Client: The target is Excinuclease ABC subunit C, possibly a single domain of it: MPIQKKWSDFTKYRVSQEDDYYGVYELANSNGDILYIGEGRVRSRLLSHFPQGSDPTPGVSYYRVEYTYSKDRSVSRQNALLAEYKRRHGKLPKYNQKSRS

The starting nanobody, numbered sequentially along its chain, is: QVQLVESGGGSVQAGGSLRLSCAASGKTFIIEIMGWFRQAPGKEREGVAALITRDGSTYYADSVKGRFTVSLDNAKNTVYLQMNSLKPEDTALYYCAASKLWMDDPLDEKYFHYWGQGTQVTVSA

Structure prediction before any mutation:
């Protein structure tokens, strides 16, 4: 199952309002195409994806979050989201592909 | 991926009614929101009504609440806009639109990426 939450605008203001608990998140472009599926401490991970962050991710317009409150559940949930995405699309999201080196 | 075709536009006198239809085809299972937008001459395009396909929730611009009703026929992948008590200020080009995004505020056109060509509604005094 994909994350069953509404999308939010990907802005520093909105992201700063998130909690910093463990969870999974999806990043999408302006067309609603998923670019990246991540896990970790949600606020910290989302902030890292802005251009000045440690893991900048171009083209993100929207995000959504599912809190798990556990690292182990976040890793398992991310793996499930990635598997479902690959089953549906035939490949991983653009920024989850290993071809970048 | 998704094609939208509007119909049902026309001319009517103030106080009259029209029903717009929008048939969706293609990968319709990806649609989260069906919406209606309008653009009057010299004005920016504005959201009129929207329907969330997963739960049937509806949203309306304040200017049309109580007069317009949006509805969905899932079997035909067709959304309708029933427009009652029409006013001259409702005169506009009406667009059907669809979004893949489940959003809280669905009347913002930036969330919509599939658009029909529009159907003209003209309301005379």
């Amino acid at each position: 199952m994909p994350i069953q939450k509404k999308w939010s605008d990907f802005t520093k203001y909105r992201v700063s309002q998130e909690d910093d608990y463990y969870g999974v998140y999806e990043l999408a472009n302006s067309n609603g195409d998923i670019l990246y599926i991540g896990e970790g401490r949600v606020r910290s991970r989302l902030l890292s994806h802005f251009p000045q962050g440690s893991d900048p991710t171009p083209g993100v317009s929207y995000y959504r979050v599912e809190y798990t409150y556990s690292k182990d559940r976040s890793v398992s949930r991310q793996n499930a989201l990635l598997a479902e995405y690959k089953r549906r699309h035939g490949k991983l999201p653009k920024y989850n592909q290993k071809s970048r080196s | 991926q998704v094609q939208l075709v509007e119909s049902g536009g026309g001319s009517v006198q103030a106080g009259g009614s029209l029903r717009l239809s929008c048939a969706a085809s293609g990968k319709t299972f990806i649609i989260e929101i069906m919406g209606w937008f309008r653009q009057a001459p010299g004005k920016e395009r504005e959201g009129v009504a929207a329907l969330i396909t997963r739960d049937g929730s509806t949203y309306y611009a304040d200017s049309v609440k109580g007069r317009f009703t949006v509805s969905l026929d899932n079997a035909k992948n067709t959304v309708y806009l029933q427009m009652n008590s029409l006013k001259p200020e409702d005169t506009a080009l009406y667009y059907c639109a669809a979004s893949k995004l489940w959003m809280d505020d669905p009347l913002d056109e930036k969330y919509f990426h599939y658009w029909g060509q529009g159907t003209q509604v003209t309301v005379s005094a």

Consultant: All structures and outcomes here are computed, with each swap's effect inferred from a prediction rather than measured.

Client: What does L101F do in the binder's CDR3?

Consultant: It comes out far behind the template, our best design so far, in the prediction. Leucine nestles against the target's W7, G32 and Y62, whereas phenylalanine yields no reliable pose. The rigid ring may not fit there.

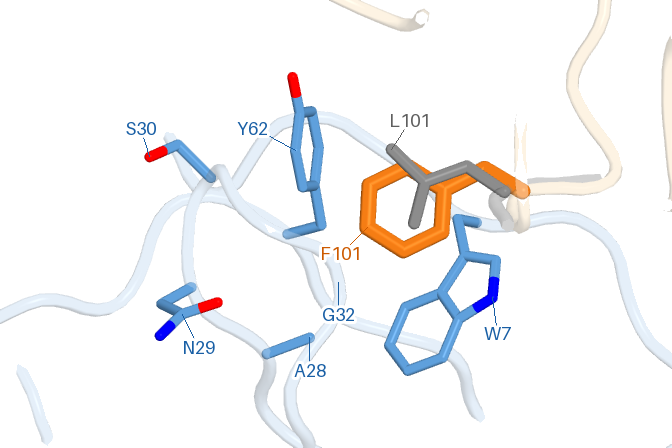
L101F beside target W7, G32 and Y62, with the old side chain gray, the new one orange and target residues blue. These views use one predicted model apiece and draw its polar contacts as dashes; a bond that most other predictions lack is treated as absent in the text.

Client: And D104W, in the same loop?

Consultant: The prediction puts it behind. Tryptophan still touches the target's K6 but cannot make aspartate's salt bridge, so the charge probably matters.

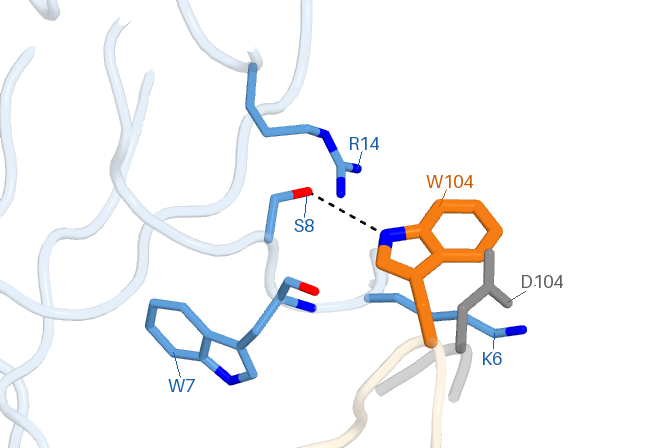
D104W with target K6, W7, S8 and R14.

Client: How does K100Q fare in CDR3?

Consultant: This variant falls behind too. Lysine forms a salt bridge with the target's D33 and a hydrogen bond to its N31 backbone. Glutamine hydrogen-bonds to D33 and the backbone of N31 and G32, but neutral bonds apparently cannot replace the charge pair.

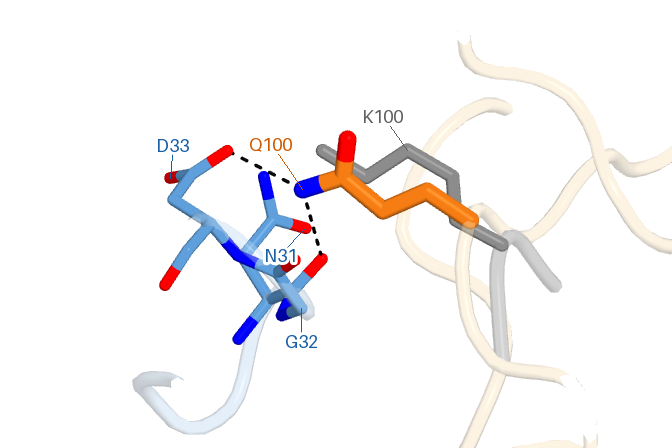
K100Q with target N31, G32 and D33.

Client: What about K110V, later in CDR3?

Consultant: It lands far behind in the prediction. Lysine pairs with the target's D9; valine is short and uncharged, and the model cannot place this variant with confidence.

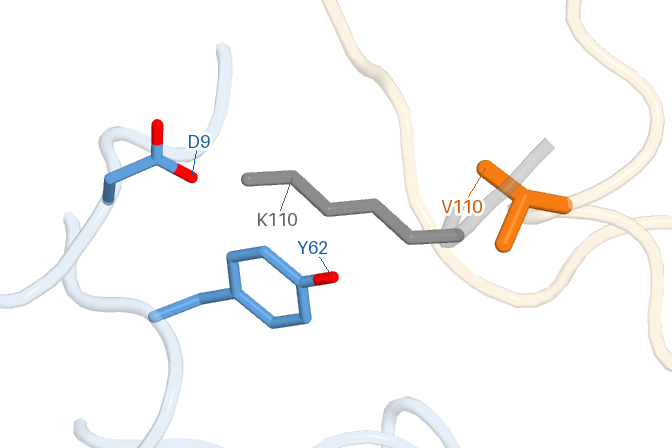
K110V with target D9 and Y62.

Client: Suppose we return to position 101 with L101R?

Consultant: That comes out far behind, without a dependable pose. Arginine brings length and charge where leucine meets the target's W7 and Y62. Taken with phenylalanine, this suggests the spot suits a compact hydrophobic side chain.

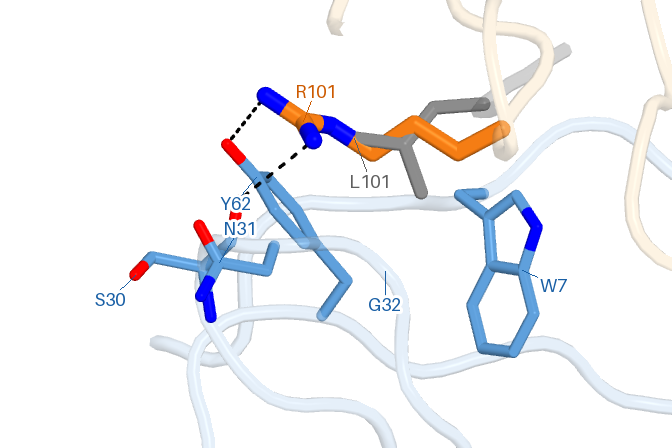
L101R with target W7, S30, N31, G32 and Y62.

Client: Next door, W102M?

Consultant: The prediction leaves it far behind. Tryptophan lies along the target's Q4, K5 and K6, while its backbone hydrogen-bonds to that of target W7. Methionine is hydrophobic but much narrower, and no convincing complex emerges.

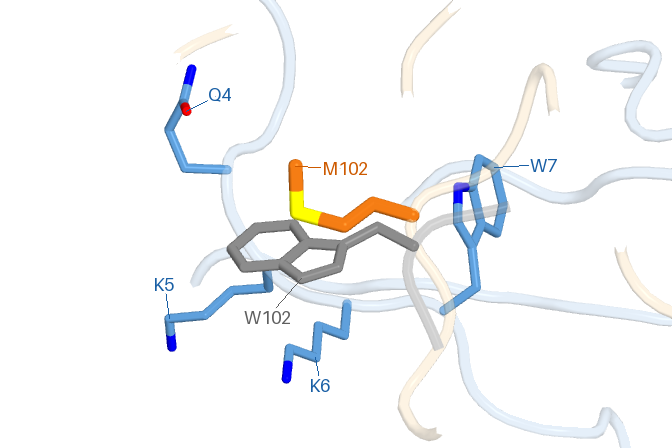
W102M with target Q4, K5, K6 and W7.

Client: And W102I?

Consultant: Again far behind, with the pose uncertain. Isoleucine could in principle keep the backbone bond, but it probably covers too little of the target's Q4 to K6 stretch.

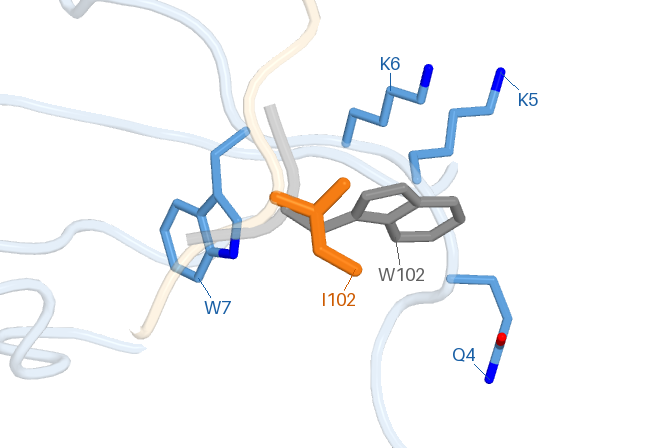
W102I with target Q4, K5, K6 and W7.

Client: Over in CDR1, what does F29L do?

Consultant: It comes out about level, so the template stays. Phenylalanine rests against the target's helical R88, while leucine finds no lasting partner. Binder M103 also picks up target S8. The R88 contact from this position looks dispensable.

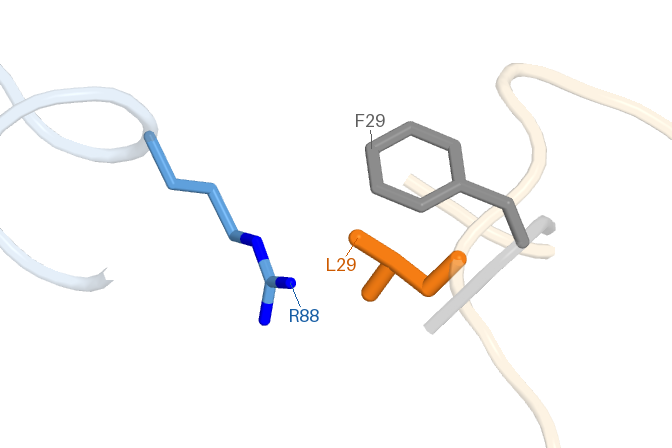
F29L with target R88.

Client: What happens with W102Q?

Consultant: It trails far behind in the prediction, with no trustworthy pose. Polar glutamine does no better than the hydrophobic replacements, which points to tryptophan's broad, flat ring as what suits the target's Q4 to K6.

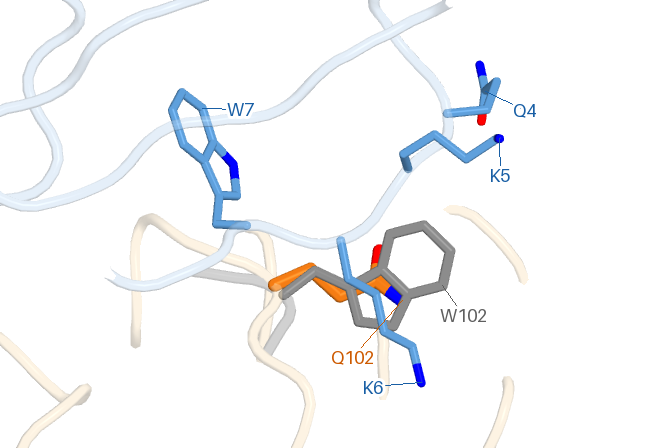
W102Q with target Q4, K5, K6 and W7.

Client: And Y111N in CDR3?

Consultant: That variant ends up far behind. Tyrosine leans against the target's Y62, and with the small, polar asparagine the model settles on no clear arrangement. The ring may support both that contact and the loop's shape.

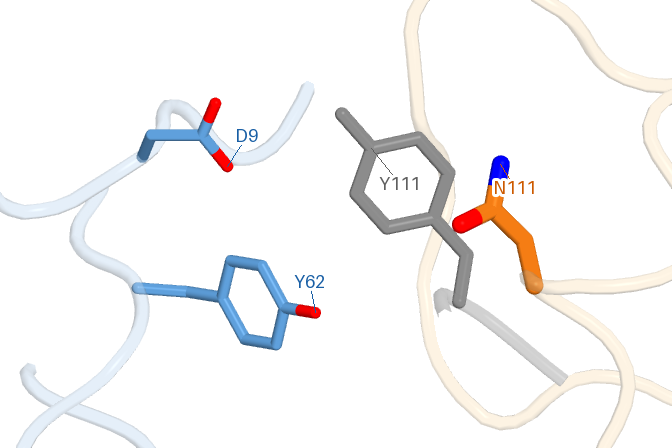
Y111N with target D9 and Y62.

Client: How about M103G, also in CDR3?

Consultant: It comes out behind. Methionine sits against the target's W7 and Y62, whereas glycine only grazes K6 and W7. Binder W102 also loses target K5. Binder R54 now rests against target Q4 and binder D104 pairs with target R14, but these gains seem not to repay the lost hydrophobic contact.

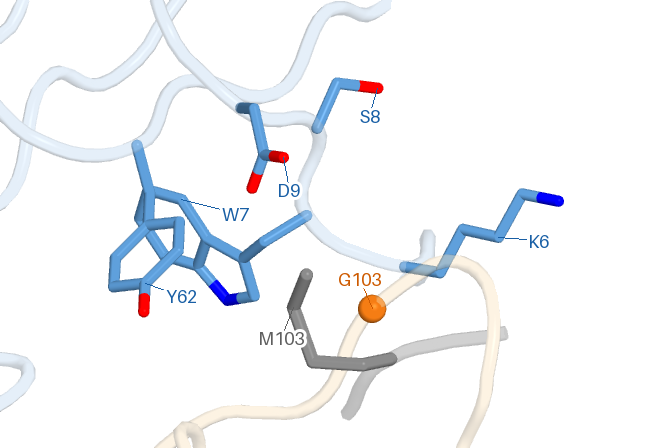
M103G with target K6, W7, S8, D9 and Y62.

Client: What of D105N, further along that loop?

Consultant: This one comes out ahead in the prediction and becomes the template. Neither residue touches the target consistently, and binder K100 and L101 even lose contact with target G32, so the contacts do not explain the gain.

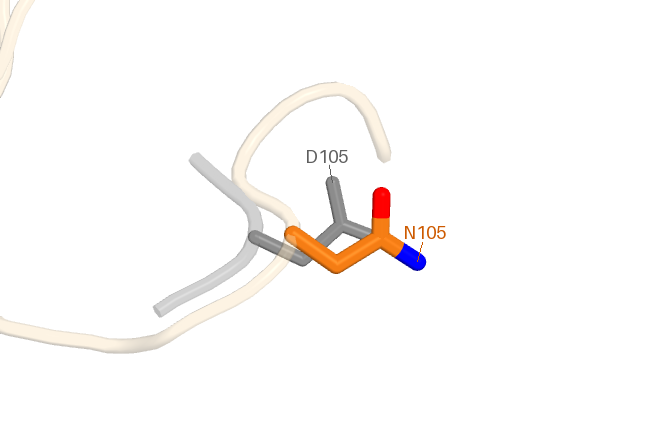
D105N, with no target residue near enough to be drawn.

Client: On that template, what does H113N do in CDR3?

Consultant: It drops far behind. Histidine lies against the target's N31. Asparagine instead hydrogen-bonds to N31 and its backbone, and binder K100 and L101 regain target G32. Perhaps the ring's shape matters, but the contacts alone do not account for so large a loss.

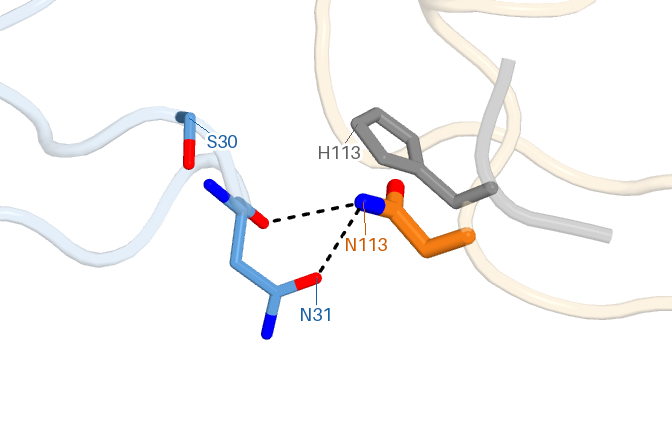
H113N with target S30 and N31.

Client: And D104N?

Consultant: The prediction places it far behind. Asparagine still touches the target's K6, but a hydrogen bond replaces the salt bridge. Binder Y111 loses a hydrogen bond to target D9, while binder K100 regains target G32. Since asparagine is nearly aspartate's shape, and tryptophan also falls behind, the negative charge is the likely requirement.

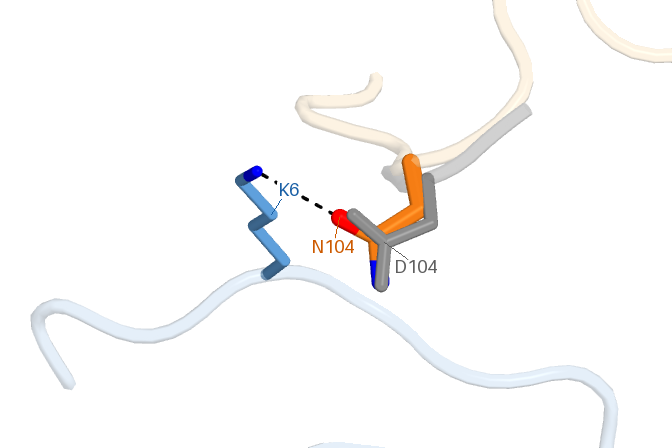
D104N with target K6.

Client: What about I52V in CDR2?

Consultant: It pulls ahead and joins D105N in the template. Neither side chain keeps a contact with the target. Being a carbon shorter might let the loop settle differently, but that is conjecture.

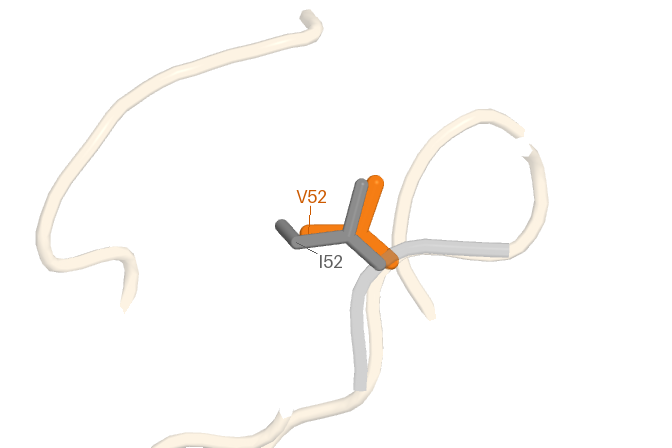
I52V, with no target residue close enough to show.

Client: Staying in CDR2, R54F?

Consultant: Ahead in the prediction, so it is carried forward. Arginine hydrogen-bonds to the target's Q4, while phenylalanine spreads over M1, P2 and Q4, a partly nonpolar patch that plausibly suits a ring. Binder I30 gains target P2 and R88, and binder E32 gains a hydrogen bond to target W7. In exchange, the binder loses K100's bond to the target's N31 backbone, Y111's bond to target D9 and D104's close fit against target K6, though that salt bridge survives.

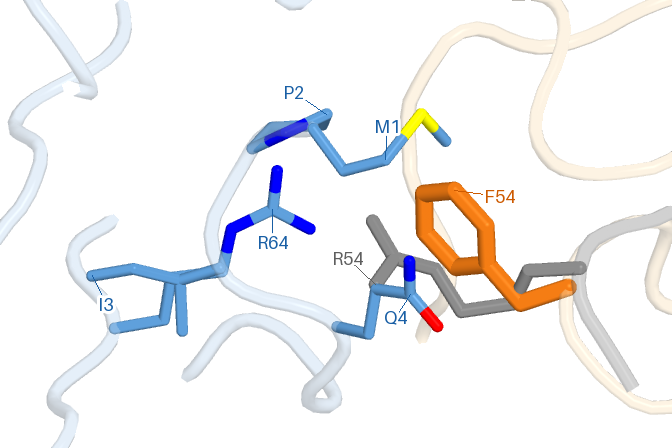
R54F, with the old binder laid onto the new pose, beside target M1, P2, I3, Q4 and R64.

Client: What does E32G do in CDR1?

Consultant: It comes out far behind, with no credible pose. The binder's glutamate hydrogen-bonds to target W7 and forms a salt bridge with target R64. Glycine has no side chain for either role and may also loosen the loop.

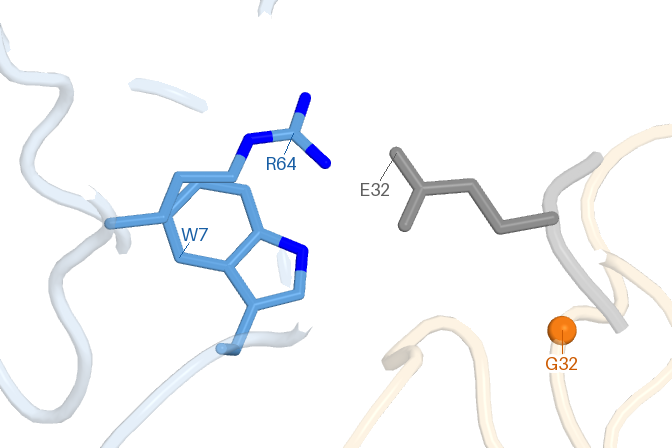
E32G with target W7 and R64.

Client: And I30E, in the same loop?

Consultant: The prediction has it roughly even, and the template is unchanged. Isoleucine touches the target's P2 and R88, whereas glutamate sits near the like-charged target D33. Binder F29 meanwhile gains target R88 and H89, which may compensate.

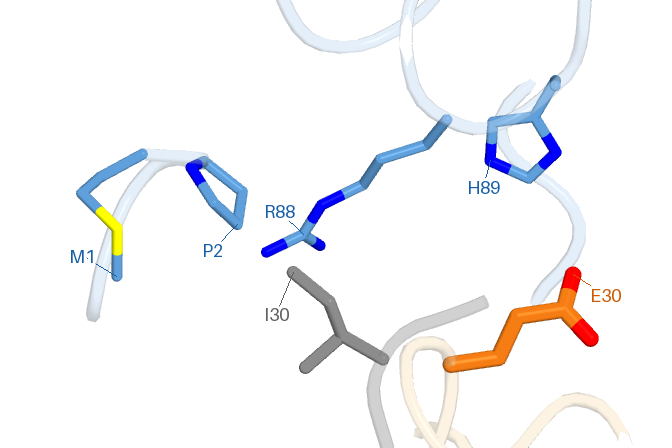
I30E with target M1, P2, R88 and H89.

Client: Which design is best overall?

Consultant: The one combining I52V, R54F and D105N, which comes out far ahead of the start, with a confidently predicted interface: QVQLVESGGGSVQAGGSLRLSCAASGKTFIIEIMGWFRQAPGKEREGVAALVTFDGSTYYADSVKGRFTVSLDNAKNTVYLQMNSLKPEDTALYYCAASKLWMDNPLDEKYFHYWGQGTQVTVSA

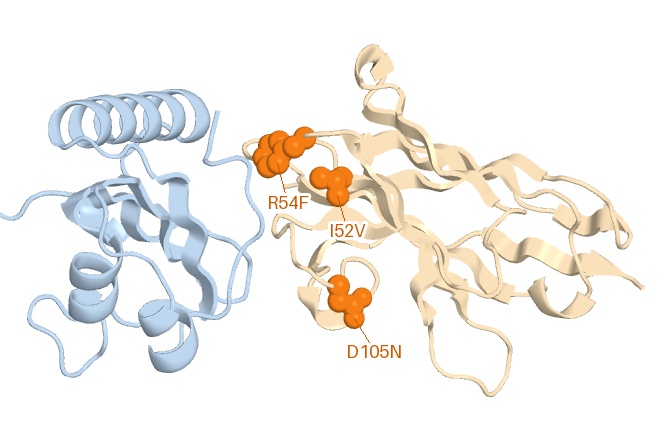
The final complex, with the target pale blue, the binder pale orange and side chains that differ from the start as orange spheres.

Client: So what does this target want from a binder?

Consultant: The predictions favor a hydrophobic CDR3 core: compact L101 and flexible M103 against the target's W7 and Y62, and W102's broad ring along target Q4 to K6. Around it they favor complementary charges, with binder K100 facing target D33, binder D104 facing target K6, and binder E32 facing target R64.

They also prefer binder F54 over the target's N-terminus, binder H113 beside target S30 and N31, and the indirect contributions of binder V52 and N105. Binder K110 and Y111 look worth keeping, although neither is among the final contacts and both swaps were made on the starting design. Binder positions 29 and 30 each tolerate the swap tried.

The predictions argue against neutralizing the salt bridges, even when hydrogen bonds replace them, against putting an aromatic ring or arginine at binder position 101, and against shrinking the binder's W102, M103, Y111 or H113.